Engineer: The target is the S-adenosyl-l-methionine hydroxide adenosyltransferase C-terminal domain-containing protein from a Chloroflexota bacterium.

Target sequence: MGFPLTDFGEVITSVTTLPLPQPYQAADGSVVGHIIHIDSFGNLITDIKSNDLPQARQAITIEAGEQLIFGLSRTYAEGSGLLALIGSDGYLEIALKEGNASVFLDAQVGDEVRIR

Starting nanobody, numbered sequentially: QVQLQESGGGLVMTGGSLRLSCAVSGRTSDILVLAWFRQAPGKEREFVSGMVVDNGRTYSADSVKDRFTISRDKTKNTVYLQMNSLKPEDTAVYYCAATGEKQVISIRNKGDYDYWGQGTQVTVSS

This is the structural model for those sequences.
């Protein structure tokens, strides 16, 4: 949220911002985040930052739709099929090697992604 | 290796209930997902219900989600399928299945499961 611009001497009204969906920790200990953007390749960009991940990253499970991804990849070139990685902006992304993750998962912006 | 042994099948009347059991033995620490599948005569084996071992999250086919419940007894290494409000179309051989270690599992896809039991027959009569 940025500061409002004042164009005359009128008092700037405070912007009451409703909370945007943010990652949260569910009662079962999982981190719940959401898809916030789907890029031109069909990759899913989430609101989950690397700092939101459990400290034991190699044992994490990512749930997206009906797919379970076990562990993070370092690059888009690793593995086969569906993969999860931390993108250059520091957010968790989900991609389909040689394919379109958004189509494969029938995913939309706002959909949940769970991490345990 | 993992071994799975189903039990609890049988004949039951429409509207009745039945609980299937699957004893899980062998190298159980490698199992990521446990699931039930079923196969009716002349049809492909289809997903019924599954569970992620580490966190207990469950998934069920739409046709059974309000009637069947998967559960697990960690102390006995046994997974169960509680089947309520049974219908003739639930008649099938029911299989217990498990995945080993792998990077991605599509929980509903029979091809992602490495270990299978021998199956137990469930027959629902009118």
């Amino acid at each position: 949220m940025g500061f409002p611009l004042t164009d005359f001497g009128e008092v700037i009204t405070s912007v009451t911002t409703l909370p945007l969906p943010q990652p949260y920790q569910a009662a079962d200990g999982s981190v719940v985040g959401h898809i916030i953007h789907i890029d031109s390749f069909g990759n899913l960009i989430t609101d989950i930052k690397s700092n939101d991940l459990p400290q034991a990253r190699q044992a994490i499970t990512i749930e997206a739709g009906e797919q379970l991804i076990f562990g993070l990849s370092r690059t888009y070139a690793e593995g086969s099929g569906l993969l999860a990685l931390i993108g250059s902006d520091g957010y968790l992304e989900i991609a389909l090697k040689e394919g379109n993750a958004s189509v494969f998962l029938d995913a939309q912006v706002g959909d949940e992604v769970r991490i345990r | 290796q993992v071994q799975l042994q189903e039990s609890g099948g049988g004949l039951v009347m429409t509207g009745g209930s039945l609980r299937l059991s699957c004893a899980v033995s062998g190298r159980t620490s490698d199992i990521l997902v446990l699931a039930w599948f079923r196969q009716a005569p002349g049809k492909e084996r289809e997903f019924v219900s599954g569970m992620v071992v580490d966190n207990g999250r469950t998934y069920s086919a739409d046709s059974v989600k309000d009637r069947f419940t998967i559960s697990r007894d960690k102390t006995k290494n046994t997974v169960y399928l509680q089947m309520n409000s049974l219908k003739p179309e639930d008649t099938a051989v029911y299989y217990c299945a498990a995945t080993g270690e792998k990077q991605v599992i599509s929980i509903r896809n029979k091809g992602d499961y490495d270990y299978w039991g021998q199956g137990t027959q469930v027959t629902v009569s009118s």

Analyst: Every structure and binding effect here is computed, not measured.

Engineer: The first candidate is L32W in the binder's CDR1, where leucine rests against target F70. What happens?

Analyst: It ranks worse. No reliable binding pose emerges, so the explanation is uncertain, but tryptophan may be too bulky here.

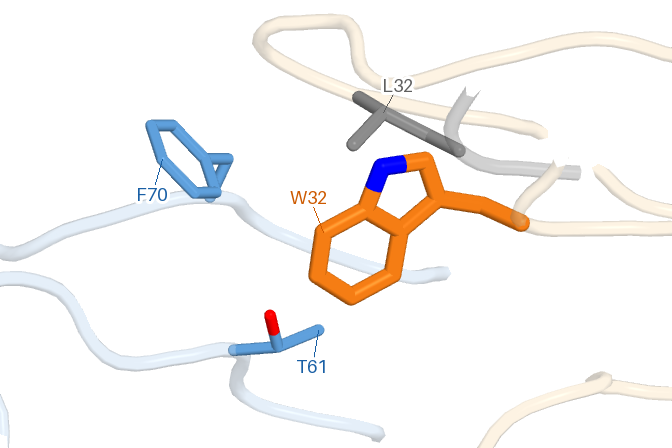
L32W near target T61 and F70, with old side chains gray, new ones orange and target residues blue. Here and below, any dashes link polar atoms that lie close in one sampled model; the text follows the consensus of the predictions, so the two can differ.

Engineer: What about N55T/K102R/I105V? In CDR2, N55 contacts target R116. In CDR3, K102 grazes target F70, while I105 lies against it and forms a backbone hydrogen bond with target L68.

Analyst: The modelled interaction gets stronger, and this becomes the parent sequence. All those contacts persist, so they neither explain the gain nor single out one replacement.

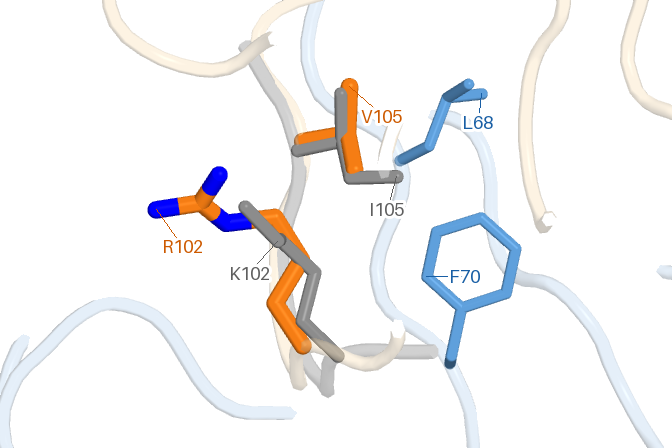
I105V and K102R beside target L68 and F70.

Engineer: How does R57L fare? This CDR2 arginine forms a salt bridge with target E63 but also lies against the positive target R114.

Analyst: The predicted effect is negative. Leucine hardly reaches E63, though binder V104 picks up target I69. The salt bridge probably outweighs any repulsion from R114.

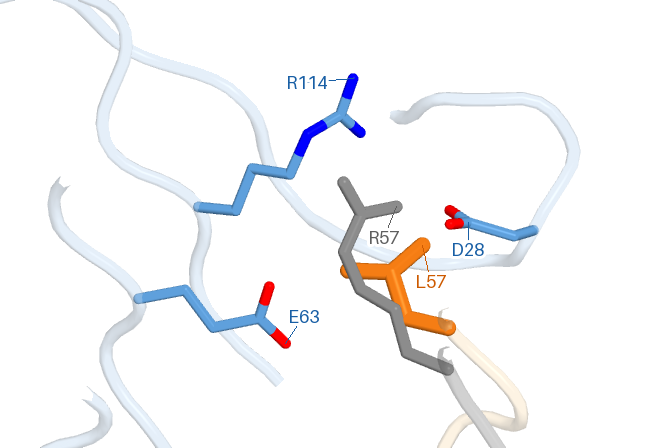
R57L with target D28, E63 and R114.

Engineer: And R102F, where arginine only brushes target F70?

Analyst: That ranks far worse, with no dependable pose. The contacts don't explain it, though the loop may need a flexible, polar residue here.

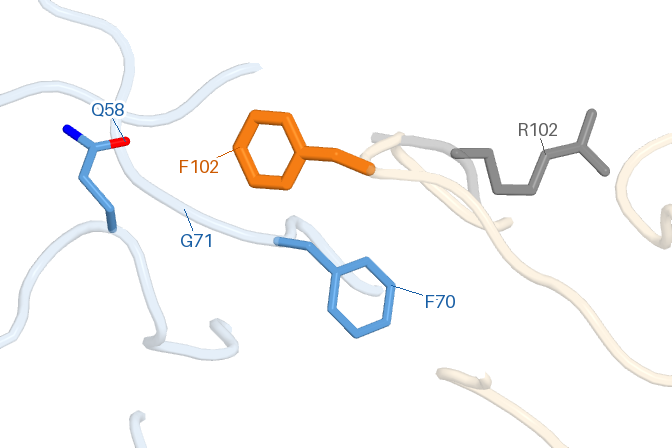
R102F near target Q58, F70 and G71.

Engineer: Take E101K/R108K in CDR3. E101 has no steady partner, and R108 makes a salt bridge with target E66.

Analyst: The pair is expected to enhance affinity and joins the parent sequence. K108 keeps the bridge, and K101 has no steady contact either. Added positive charge may suit the acidic target, but neither replacement is isolated.

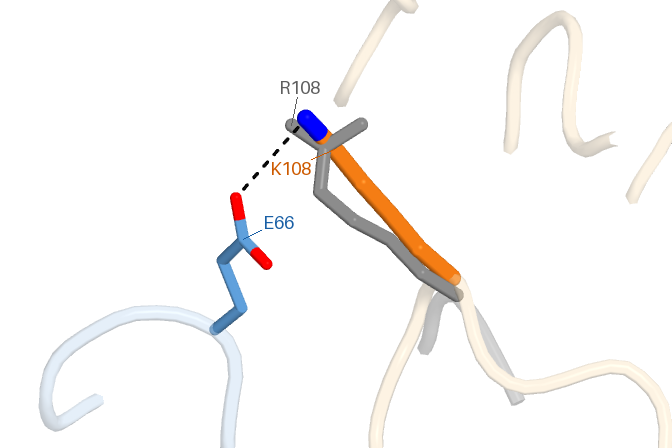
R108K beside target E66.

Engineer: What does Q103E/V105M do? Q103 hydrogen-bonds to target S73 and, backbone to backbone, to F70. V105 bonds to the target L68 backbone and touches F70.

Analyst: The modelled interaction gets weaker. E103 loses both bonds, while M105 keeps its backbone bond but leans on L68 instead of F70. Either replacement could be disturbing how CDR3 pairs with this target strand.

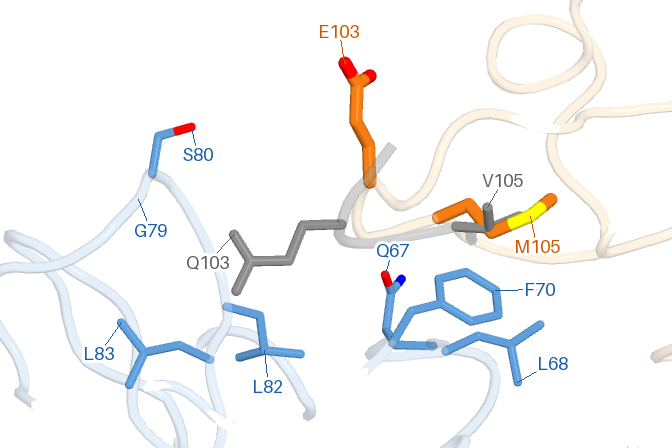
Q103E and V105M near target L68, F70 and L82.

Engineer: Between those positions, V104 sits against target L82. How about V104P?

Analyst: It ranks worse. Proline still touches L82, but binder Q103 loses its backbone bond to target F70. The rigid ring probably distorts the strand pairing.

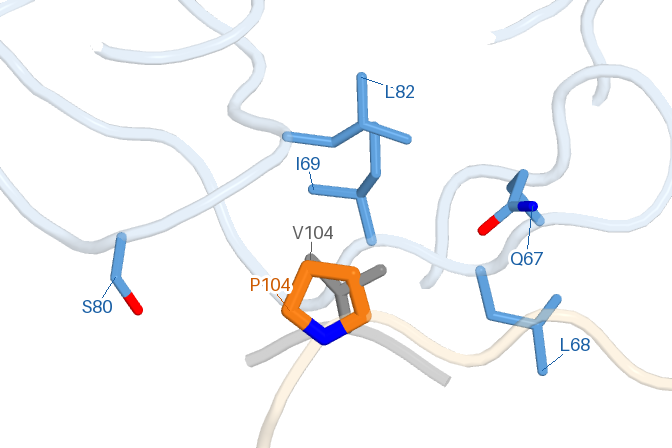
V104P with target L68, I69 and L82.

Engineer: What does L32V do, where leucine meets target F70?

Analyst: The predicted effect is positive, so valine is carried forward. It still contacts F70, and now binder K101 does too. A smaller side chain may let CDR3 settle closer, consistent with tryptophan's poor showing.

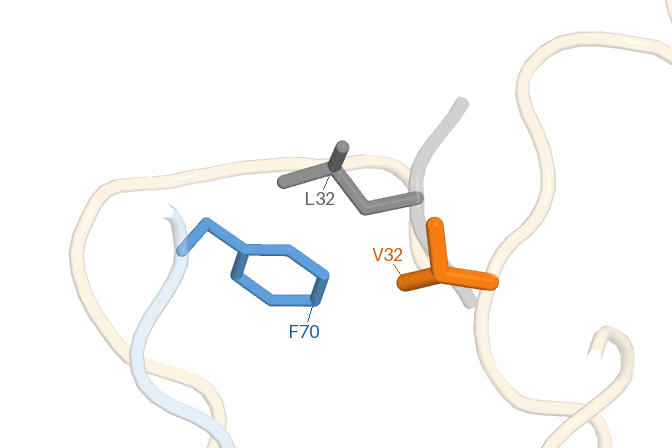
L32V beside target F70.

Engineer: V105I restores the starting residue, replacing a valine that bonds to the target L68 backbone and touches F70. The result?

Analyst: It is expected to reduce affinity. Isoleucine keeps both contacts and adds packing against L68, perhaps crowding the paired strands. This suggests valine contributed to the earlier triple replacement.

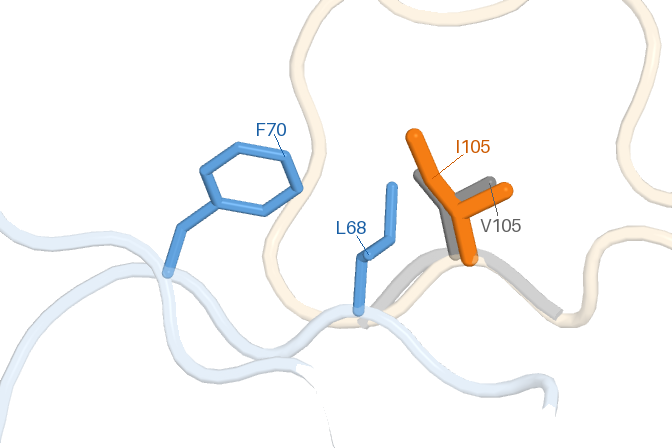
V105I with target L68 and F70.

Engineer: What about R57I, replacing the arginine that bridges to target E63 beside R114?

Analyst: The candidate ranks worse. Isoleucine contacts target R116 instead, and the interface rearranges: target L68 trades binder V52 for Y59, and binder K101 leaves target F70. As with leucine, the missing salt bridge is the likely cause.

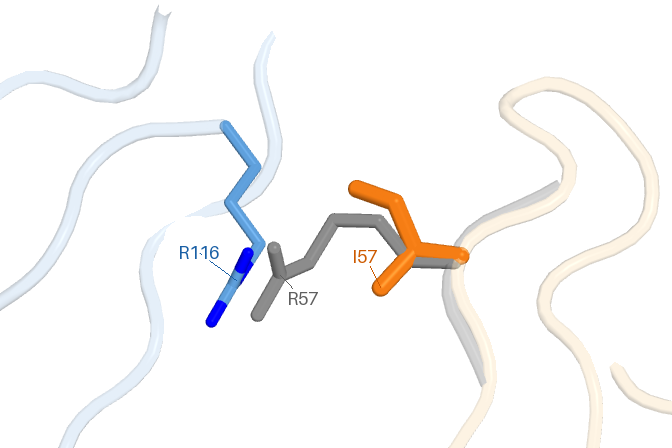
R57I near target R116, with the old binder overlaid on the new pose.

Engineer: CDR2's Y59 hydrogen-bonds to target E63 and lies against both E63 and E66. How does Y59L compare?

Analyst: The modelled interaction weakens. Leucine retains only E66, and binder K101 loses target F70. Tyrosine's reach and hydroxyl seem suited to this acidic patch.

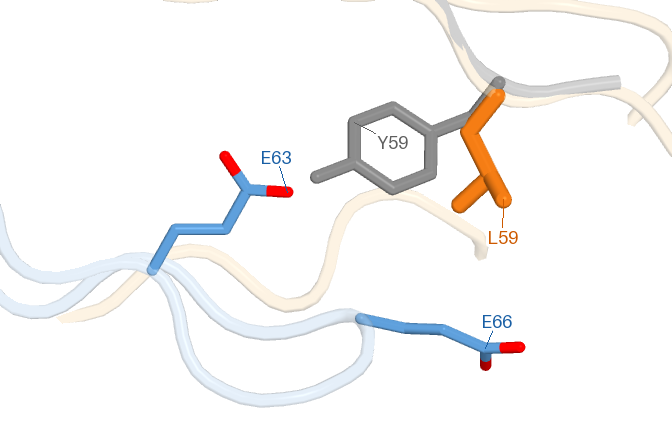
Y59L with target E63 and E66.

Engineer: And V52L, at a CDR2 position touching target L68?

Analyst: This ranks better and becomes the parent sequence. Leucine reaches both L68 and E63 on the target. Binder D54 gains a salt bridge with target R116, and binder T55 meets target D28. The longer side chain seems to fill space and seat CDR2 more snugly.

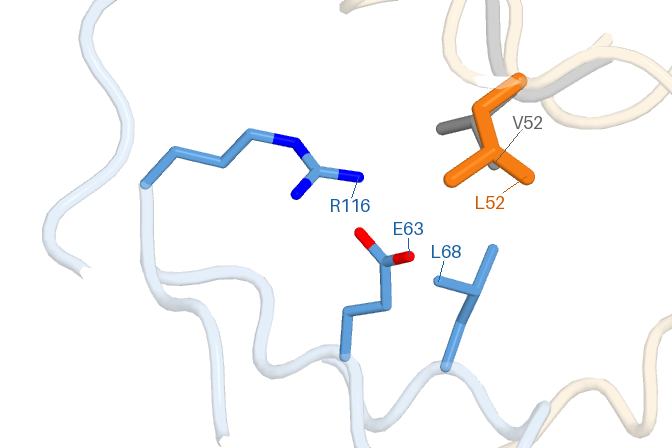
V52L with target E63, L68 and R116.

Engineer: D54Y replaces the aspartate now bridging to target R116. What follows?

Analyst: The predicted effect is strongly negative. Tyrosine only skims R116, and a new contact between binder V105 and target L68 doesn't compensate. Losing the charge pair probably matters most.

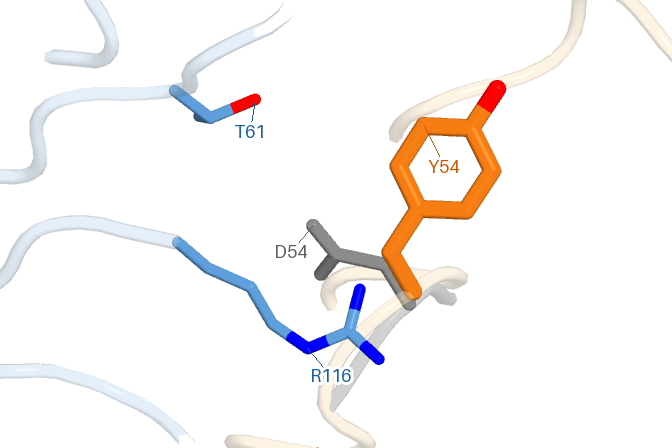
D54Y near target T61 and R116.

Engineer: Consider D54N/T55D/Y59F. On the target, D54 pairs with R116, T55 touches D28 and R116, and Y59 contacts E66 and hydrogen-bonds to E63.

Analyst: The modelled interaction gets much weaker. D55 takes over the R116 bridge, while N54 just grazes target T61. F59 touches E63 without a hydrogen bond, and binder R57 loses its packing against target E63 and R114. Moving the charge apparently isn't enough, although the missing hydroxyl could share the blame.

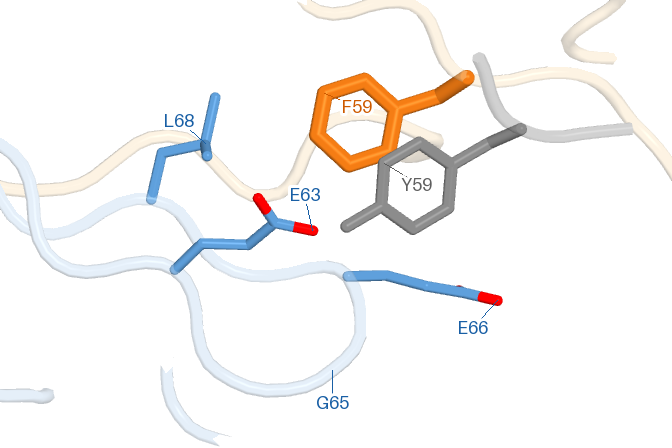
Y59F with target E63, E66 and L68.

Engineer: What about T99A, at a CDR3 position with no steady target contact?

Analyst: It is expected to enhance affinity, and the parent sequence takes it. Alanine has no steady contact either, so any benefit is presumably indirect, perhaps through loop shape.

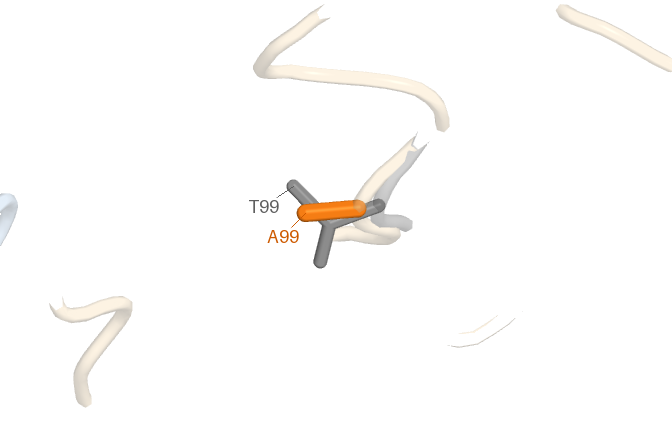
T99A, with no target residue close enough to draw.

Engineer: How does Y59T/I107V fare? Y59 engages target E63 and E66. CDR3's I107 bonds to the E66 backbone and rests against E66 and L68.

Analyst: It ranks worse. T59 loses E63 and scarcely meets E66, while V107 keeps its backbone bond but loses L68. Binder V105 gains contact with target F70, yet both shortened side chains plausibly leave gaps.

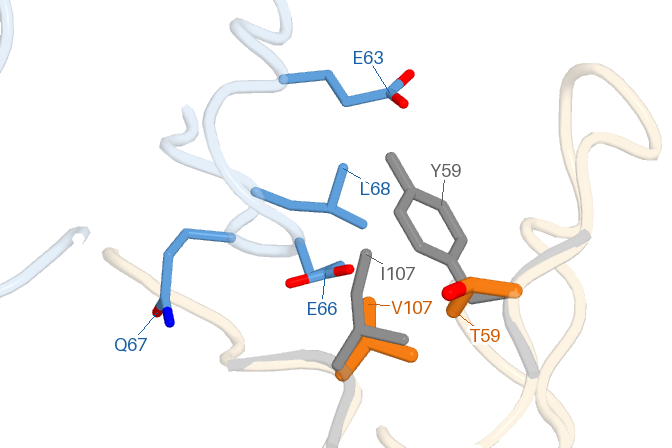
Y59T and I107V near target E63, E66 and L68.

Engineer: And D54G/R57K, at the residues bridging to target R116 and E63 respectively?

Analyst: Predicted affinity drops sharply. Both bridges vanish: glycine has no steady contact, and lysine sits by the like-charged R116. Binder L52 shifts from target E63 and L68 to T61 and F70. CDR2 seems to slip, though the two effects can't be separated.

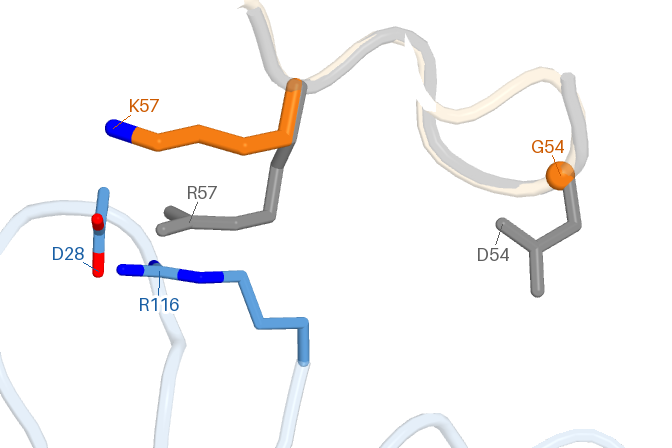
D54G and R57K near target D28 and R116, with the old binder overlaid on the new pose.

Engineer: What does D54K do, reversing the charge that pairs with target R116?

Analyst: It ranks far worse. Lysine hydrogen-bonds to the backbone of target A59 and R116, but the salt bridge is gone, and binder T55, Y59 and K101 each lose a contact. Every replacement at 54 removes the negative charge, which is probably their shared weakness.

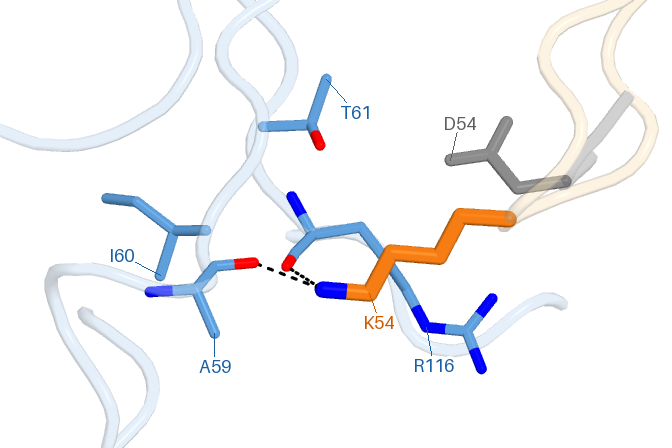
D54K with target A59, T61 and R116.

Engineer: Which design comes out best overall?

Analyst: The one carrying L32V/V52L/N55T/T99A/E101K/K102R/I105V/R108K. It ranks far better than the start, with a confidently predicted interface.

Final sequence: QVQLQESGGGLVMTGGSLRLSCAVSGRTSDIVVLAWFRQAPGKEREFVSGMLVDTGRTYSADSVKDRFTISRDKTKNTVYLQMNSLKPEDTAVYYCAAAGKRQVVSIKNKGDYDYWGQGTQVTVSS

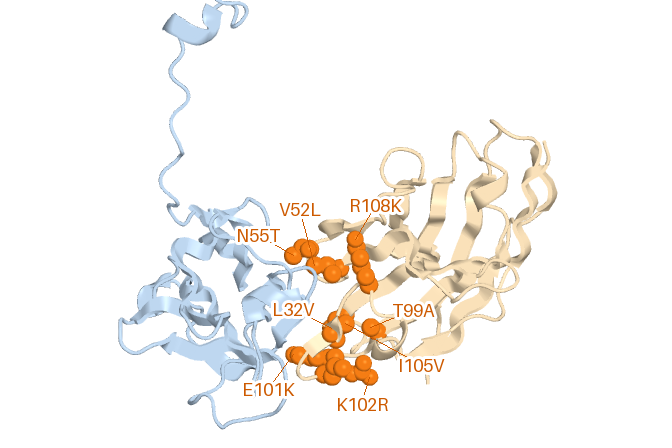
The final complex, with the target pale blue, the binder pale orange and side chains that differ from the start as orange spheres.

Engineer: So what does this target want from a binder?

Analyst: The predictions favor a CDR3 whose backbone pairs with the target, through Q103 to F70, V105 to L68 and I107 to E66. Along it, they favor valine at 104 against target L82, compact valine at 105, a hydrogen bond from S106 to target Q67, and a positive residue at 108 facing target E66. Target F70 suits a small hydrophobic residue at binder position 32, with K101 alongside.

In CDR2, they favor leucine at 52 against target L68, aspartate at 54 for target R116, and arginine at 57 and tyrosine at 59 for target E63. They disfavor large aromatics at 32 and 102, proline at 104, bigger side chains at 105, and replacements that give up the CDR2 salt bridges or tyrosine's hydrogen bond.